The binder, an antibody Fv, covered a largely helical surface of the large ribosomal subunit protein uL29 from Ignavibacteria. This surface ran from a stretch rich in glutamates, past exposed hydrophobic side chains, to a loop. All structures and binding outcomes described here came from computation rather than measurement.

Target sequence: MKMKEIKELTTEELKTALVENYEALTNLKFRNALKQEANPASIRNTRKTIARLLTVQKEREIKTQNN

Starting design: VH: QVQLQESGPGLVKPSETLSLTCTVSGGYASFSDFYWGWIRQPPGKGLEWIGSIFSPDNIDYNPSLKSRVTISVDTSKNQFSLKMNSMTAADTAVYYCARLNLGIEIDGRDILTTTFKYWGQGTLVTVSS VL: QSALTQPPSVSGAPGQRVAISCTGSSAYISADNPVHWYQQLPRTAPKLLIYGNSKRASGVPDRFSGSQSGTSASLVITGLQPEDEADYFCQSFASSSGVNVFGTGTKVTVL

Folding the sequences together gives this model.
């Protein structure tokens, strides 16, 4: 997911998106170990999505503390 | 959250082919990163795994059904499908689609397994003349 | 003959403990083939309850627990509640053959 799409998510949707992308990363890791259709770009893209989700989640936590 | 919905005819004549589609929506992860599965349950009976698909080149089937089952995927539509030939009354069941999680860690060891974490609501398929 | 065998039914009064066994061959239950458990309430889809022998899925109360020893697994419900009345299935994956198998199922009745 791109940052623009992620910023449109609610805080609850962010939590769900994190869970689902960690599940995706786990699936890709096990497929790579099995030498099946493990695409390195898919793993990298999933890690990038997780990092972006965590960034937006942290930004919202800071904003809530300052209000 | 990811949601799965089965669709297709609820009534199939004996000897004909069942065709079901599972439409996947509401998820935040890539459709192509997961295994997708079909499971059935005859009324009042247990669960039977039919098969699972990751890609057109990676499909696993229940050996007892393999001769008459075809599973396919259309990633552009976020859909996967089941065809089952030569239907009989014994094939009357609720048919479920599911998304699988692959692998777990137990005591520091990575173990290959599958779990069926997200399920459709199921669709009853009756085989009747 | 099913690859994973469960008792057809078990029962208990509210607050009691019930245990459900799941037995199979080493191809389906072993240190390398963990067991997963599903709860199916009447007229609903199964729900993942326990995975990896003993790990609870999100939102599952700690009165549900699981274990595996040899070619057997067990699901234990303590403090039995009326809402626990359901069918329970074990499941495993034989990684060498790519085969998923479900147990024969157990009906839990709350008296």
């Amino acid at each position: 997911m791109k940052m623009k799409e992620i910023k449109e998510l609610t805080t609850e949707e962010l939590k769900t998106a994190l869970v689902e992308n960690y599940e995706a990363l786990t699936n890709l890791k096990f497929r790579n170990a099995l030498k099946q259709e493990a695409n390195p770009a898919s793993i990298r893209n999933t890690r990038k999505t997780i990092a972006r989700l965590l960034t937006v989640q942290k930004e919202r936590e800071i904003k809530t503390q300052n209000n | 959250q990811v949601q799965l919905q089965e669709s297709g005819p609820g009534l199939v004549k004996p000897s004909e082919t069942l065709s079901l589609t599972c439409t996947v929506s509401g998820g935040y992860a890539s459709f192509s990163d997961f295994y997708w599965g079909w499971i059935r349950q005859p009324p009042g009976k247990g669960l039977e795994w039919i098969g699972s698909i990751f890609s057109p080149d990676n499909i696993d089937y229940n050996p007892s059904l393999k001769s008459r089952v075809t599973i396919s995927v259309d990633t552009s539509k976020n859909q996967f499908s089941l065809k089952m030939n030569s239907m009989t009354a014994a094939d009357t069941a609720v048919y479920y689609c599911a998304r699988l999680n692959l692998g777990i860690e137990i005591d520091g060891r990575d173990i290959l397994t599958t779990t069926f974490k997200y399920w459709g609501q199921g669709t009853l398929v009756t085989v009747s003349s | 003959q099913s690859a994973l065998t469960q008792p057809p039914s078990v029962s208990g009064a509210p607050g009691q403990r019930v245990a459900i066994s799941c037995t199979g061959s080493s191809a389906y239950i072993s240190a390398d083939n963990p067991v997963h458990w599903y709860q199916q309430l009447p007229r609903t889809a199964p729900k993942l309850l326990i995975y990896g022998n003993s790990k609870r899925a999100s939102g599952v109360p700690d009165r549900f627990s699981g274990s595996q020893s040899g070619t057997s697994a067990s699901l234990v419900i303590t403090g039995l509640q009326p809402e626990d009345e359901a069918d329970y299935f074990c499941q495993s994956f034989a990684s060498s053959s790519g085969v998923n198998v479900f147990g024969t199922g157990t009906k839990v009745t709350v008296l």

Binder residues carry the prefix H: (heavy) or L: (light), and target residues have none. Numbering is sequential along each chain. At the start, CDR-H1 lay along the target from E13 to L28, CDR-H2 reached R31, Q36 and E37, and CDR-H3 covered E23, N27, F30 and L34. This was the first working design.

## Mutant 1

With H:A29N and H:F34Y in CDR-H1 and H:D110I in CDR-H3, predicted affinity fell. The asparagine hydrogen-bonded to N21 and the tyrosine to the E20 backbone, but they gave up packing on E20 and N27, respectively. The isoleucine lay against F30, as the aspartate had. New hydrogen bonds may not repay lost packing.

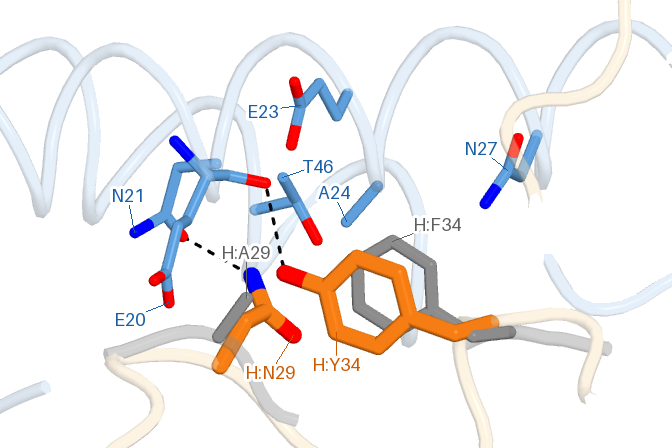
H:F34Y and H:A29N near E20, N21 and A24, with old side chains gray, new ones orange and target residues blue. Only one of the repeated predictions is pictured each time, with dashes for its possible hydrogen bonds; a bond that most other predictions lack is treated as absent in the text.

## Mutant 2

H:G26Q, H:Y28M and H:L112E left predicted affinity about level, and were not kept. Methionine lost the tyrosine's hydrogen bond to E13 and its packing on M1, L9 and E20, but retained the backbone bonds to E20 and N21. The glutamine only grazed E20, and the glutamate still lay on F30 and L34. A new salt bridge from H:R99 to E20 may have compensated.

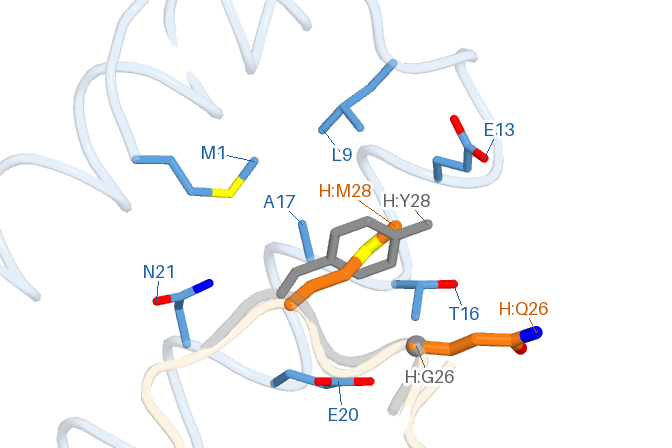
H:Y28M and H:G26Q near E13, T16, A17 and E20.

## Mutant 3

Predicted affinity rose with H:Y35S, H:T114E and L:G98L, and this mutant became the working design. The tyrosine in CDR-H1 had only brushed R31 and Q36, whereas serine hydrogen-bonded to R31. H:N58 and H:L102 also engaged that arginine, suggesting that the smaller side chain made room for it. H:E114 brought an opposite charge near R31 but scarcely touched it, and L:L98 made no lasting contact.

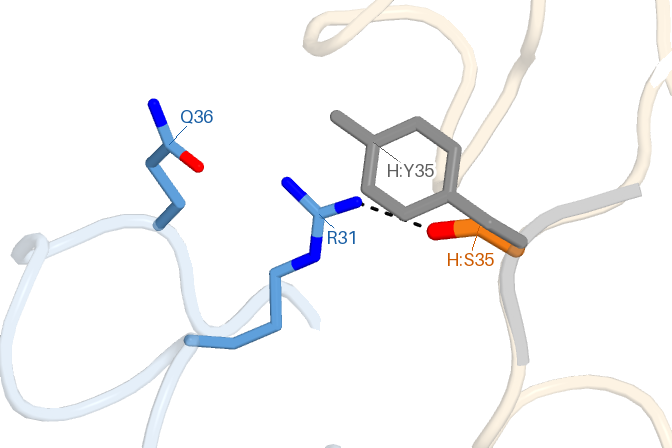
H:Y35S beside R31 and Q36.

## Mutant 4

H:D33L, H:F34V and H:K117R brought a large fall in predicted affinity. Leucine could not replace the aspartate's hydrogen bond to T46, and valine reached A24 but no longer E23. Arginine preserved the salt bridge to E23. H:S35 and H:N58 also lost their bonds to R31, so the damage may have spread beyond the mutated sites.

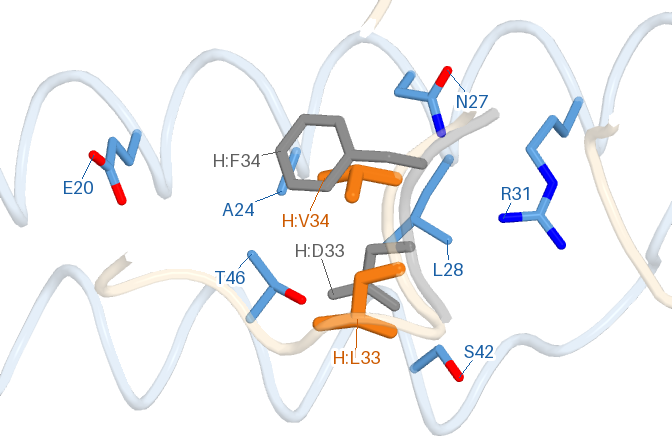
H:D33L and H:F34V near A24, L28 and T46.

## Mutant 5

Predicted affinity fell with H:A29G and H:I104V. Without its methyl group, position 29 hardly met E20 and N21, and neighboring H:Y28 lost its bond to E13. Glycine may have loosened the loop. Position 104 remained at the fringe of F30.

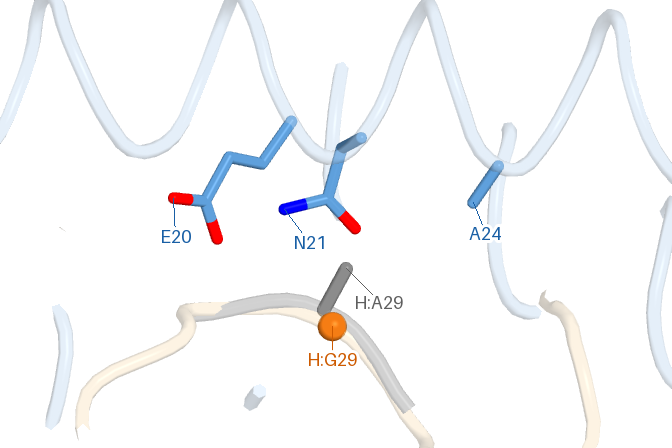
H:A29G beside E20, N21 and A24.

## Mutant 6

The pair H:Y28S and H:N58I lowered predicted affinity sharply. Serine hydrogen-bonded to E20 and N21 but was too short to cover L9, E13 and T16. In CDR-H2, isoleucine packed on Q36 and E37 in place of the asparagine's hydrogen bonds to R31 and Q36. Either loss could have mattered.

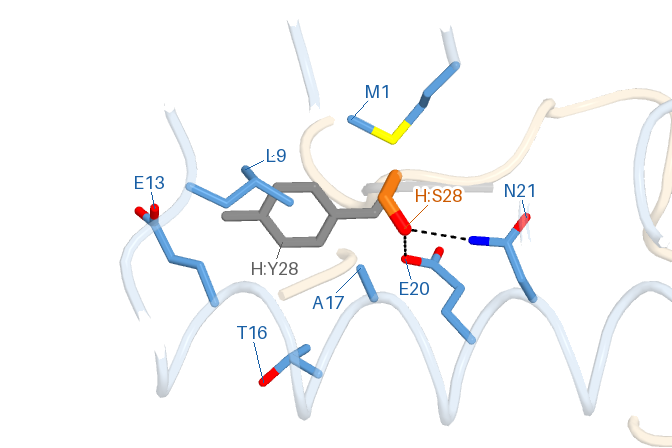
H:Y28S near L9, E13, A17 and E20.

## Mutant 7

Combining H:Y28M with H:N101K made predicted affinity fall steeply. Methionine again missed L9 and the bond to E13. The asparagine in CDR-H3 had hydrogen-bonded to E23, but lysine, despite its complementary charge, found no stable partner. Since H:Y28M had been tolerated in mutant 2, suspicion fell on the lysine, though the backgrounds differed.

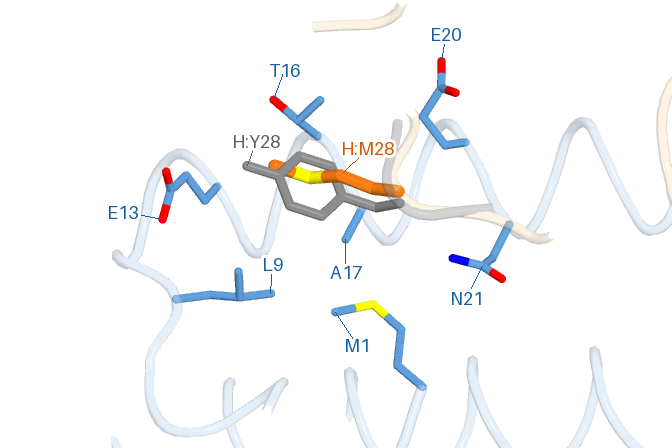
H:Y28M near L9, E13, T16 and A17.

## Mutant 8

H:D33H, H:N101F and H:K117R also produced a large drop in predicted affinity. Histidine packed on L28 and S42 without bonding to T46, and phenylalanine rested on E23 without the asparagine's hydrogen bond. Arginine matched the lysine's contacts. The missing polar links, including those of H:S35 and H:N58 to R31, were a plausible cause.

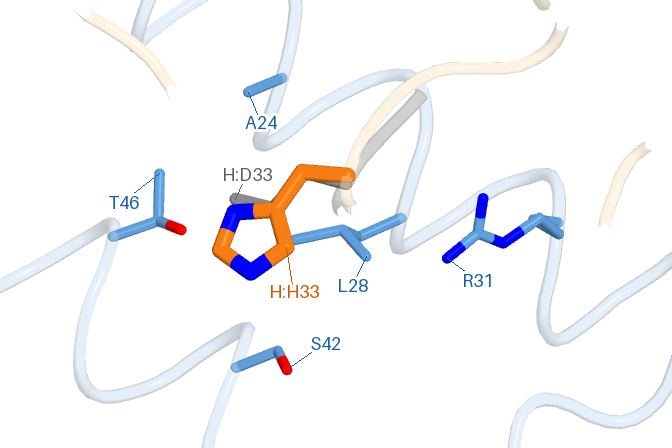
H:D33H near L28, S42 and T46.

## Mutant 9

Predicted affinity fell a long way with H:Y28R and H:S35G. Arginine formed a salt bridge with E13 but left M1, L9 and T16, while glycine had no hydroxyl to offer R31. The acidic H:D57 also came close to E37. One charge pair apparently could not offset these changes.

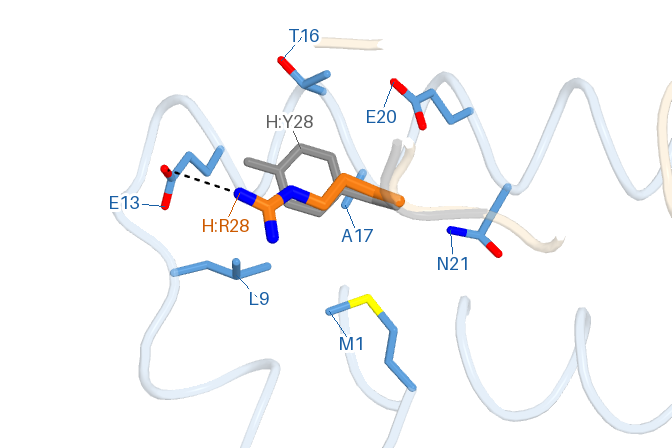
H:Y28R near L9, E13 and T16.

## Mutant 10

For H:D33V, H:F34D and H:L102I, predicted affinity was far lower. Valine retained only the packing on L28. Aspartate removed the ring that had covered E23 and A24 and placed a negative charge near an acidic surface. Isoleucine kept the leucine's packing on N27, F30 and R31, making the CDR-H1 mutations the likelier cause.

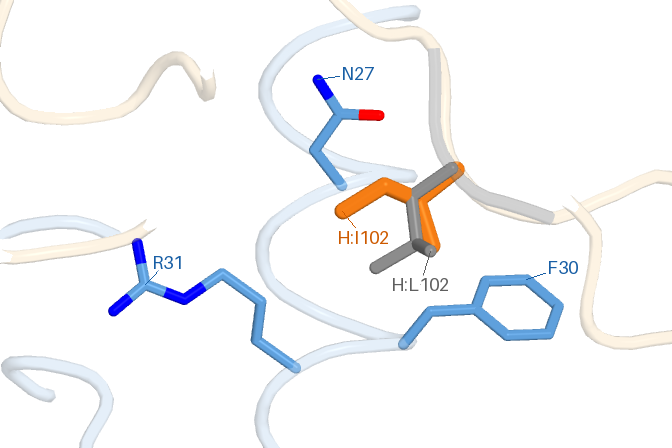
H:L102I against N27, F30 and R31.

## Mutant 11

H:G27L and H:D33N raised predicted affinity, and both entered the working design. Asparagine held on to L28 and the T46 hydrogen bond, which leucine, histidine and valine had all lost, although its contacts with A24 and N27 lapsed. Leucine, like the glycine before it, only skimmed E20. The contacts did not explain the gain, but shedding a charge at the interface may have helped.

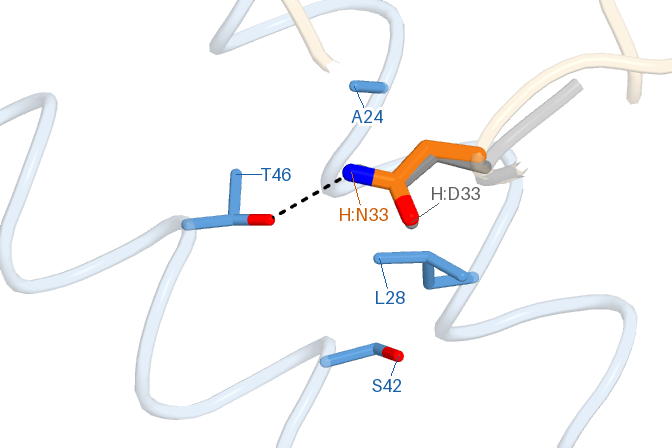
H:D33N near L28 and T46.

## Mutant 12

Predicted affinity declined with H:F31I and H:N101Y. Tyrosine packed on E23 instead of hydrogen-bonding to it. Neither residue at position 31 held a contact with the target, yet H:Y28 lost packing on E20, and H:A29 on E20 and N21. The phenylalanine may have supported the shape of CDR-H1.

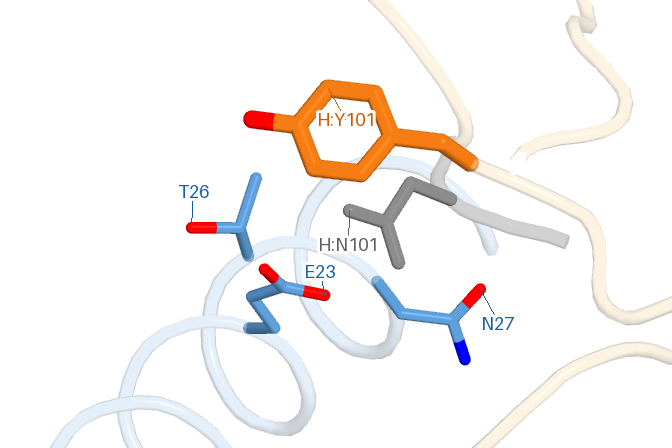
H:N101Y near E23, T26 and N27.

## Mutant 13

With H:Y28S, H:F34R and H:L100N, predicted affinity fell heavily. Arginine formed salt bridges with E20 and E23, but serine abandoned L9, E13 and T16. Asparagine lost the leucine's faint contact with N27. As in mutant 9, added charge pairing did not rescue a design lacking the ring at position 28.

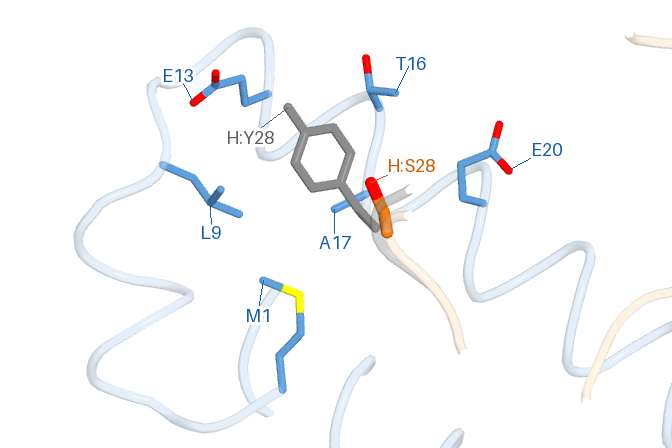
H:Y28S near L9, E13, T16 and A17.

## Mutant 14

The adjacent CDR-H3 mutations H:N101Y, H:L102I and H:G103A made predicted affinity rise, giving a new working design. Tyrosine again traded a hydrogen bond to E23 for packing. Isoleucine shifted from R31 toward T26, staying on N27 and F30 but losing the backbone bond to N27. Alanine made no steady contact, though it may have stiffened the loop. Elsewhere, H:S35 bonded to N27 and H:F54 reached A38. Both H:N101Y and H:L102I had appeared in weaker-scoring mutants, so their value seemed to depend on the accompanying mutations.

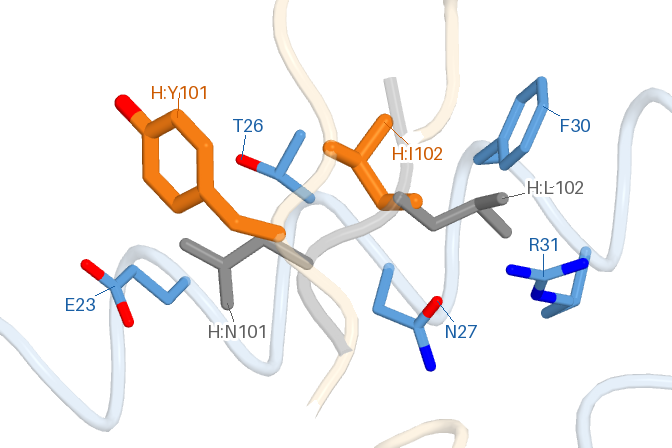
H:L102I and H:N101Y along E23, T26, N27 and F30.

## Mutant 15

Predicted affinity was essentially unchanged by H:I102S, H:L112M and H:Y118E, so the working design stood. Serine gave up T26 but hydrogen-bonded to N27, and methionine extended from F30 to A33 and L34. Glutamate lost the tyrosine's hold on E23, as might be expected between like charges. Gains and losses perhaps canceled.

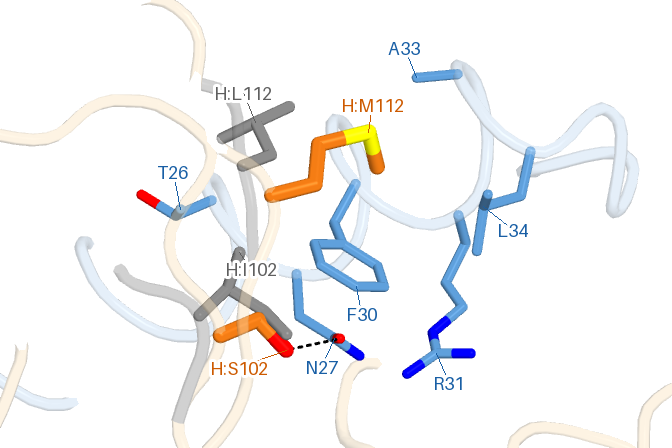
H:I102S and H:L112M near N27, F30, A33 and L34.

## Mutant 16

H:Y28F, H:F34Y and H:L100Y lowered predicted affinity. Phenylalanine preserved the packing at position 28 but lacked the hydroxyl for E13. H:Y34 bonded to the E20 backbone, as in mutant 1, again with no overall benefit. Position 100 stayed marginal to R31. The lost E13 bond may have contributed, though mutant 2 had tolerated its absence.

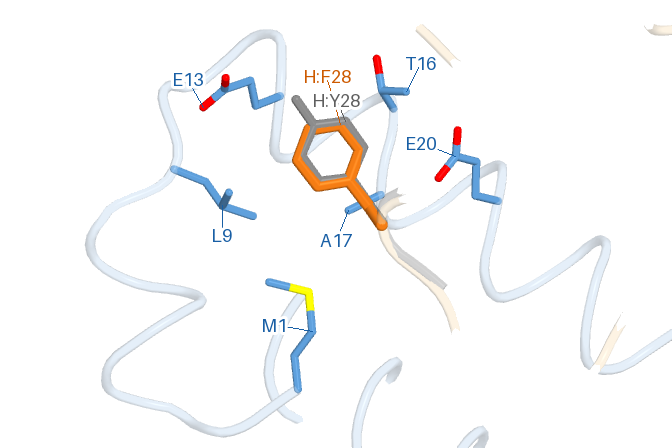
H:Y28F near L9, E13, T16 and A17.

## Mutant 17

Restoring two original residues with H:S35Y and H:Y101N caused a large fall in predicted affinity. Tyrosine replaced the serine's hydrogen bonds to N27 and R31 with packing, and asparagine touched E23 without regaining its hydrogen bond. In CDR-H2, H:F54 lost L28 and A38, and H:N58 lost the Q36 backbone. Bulk at position 35 may have displaced that loop.

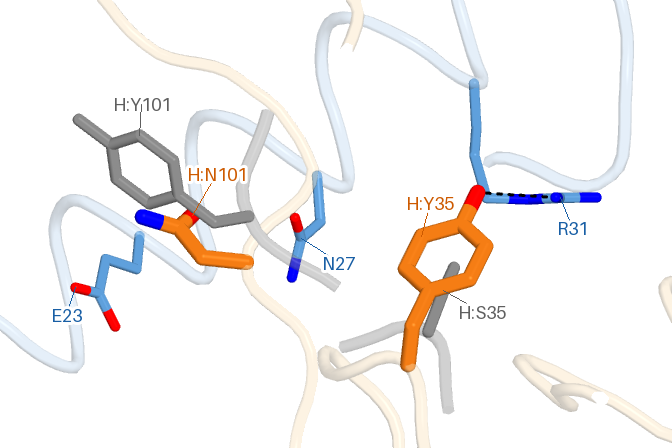
H:S35Y and H:Y101N near E23, N27 and R31.

## The resulting design

Mutant 14 was the best design, with predicted affinity far above the start and a confidently modelled interface. It carried H:G27L, H:D33N, H:Y35S, H:N101Y, H:L102I, H:G103A, H:T114E and L:G98L. In this model, H:E114 formed a salt bridge with R31 and L:L98 packed on L34.

Final design: VH: QVQLQESGPGLVKPSETLSLTCTVSGLYASFSNFSWGWIRQPPGKGLEWIGSIFSPDNIDYNPSLKSRVTISVDTSKNQFSLKMNSMTAADTAVYYCARLYIAIEIDGRDILTETFKYWGQGTLVTVSS VL: QSALTQPPSVSGAPGQRVAISCTGSSAYISADNPVHWYQQLPRTAPKLLIYGNSKRASGVPDRFSGSQSGTSASLVITGLQPEDEADYFCQSFASSSLVNVFGTGTKVTVL

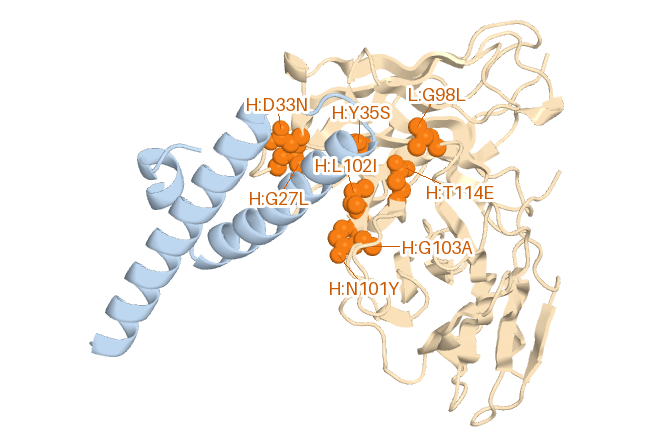
The final complex, with the target pale blue, the binder pale orange and side chains that differ from the start as orange spheres.

Mutations always came in groups, so individual preferences remained inferences. Along the acidic stretch, the predictions favored H:Y28 spanning L9, E13, T16 and A17, H:A29 against E20 and N21, and H:F34 over E23 and A24. E23 was also served by the positive charges of H:R99 and H:K117 and, in the final CDR-H3 setting, the ring of H:Y101.

Farther along, they favored compact polar residues: H:N33 for T46, H:S35 for N27 and R31, and H:N58 for Q36, with acidic H:E114 opposite R31. H:F54 covered L28, R31 and A38. H:I102 and H:L112 packed on F30, where some substitution was tolerated.

The predictions argued against serine at H:28, glycine at H:29, bulk or glycine at H:35, side chains at H:33 that lose the bond to T46, and replacing H:F34. They gave no support to trading established packing for extra salt bridges.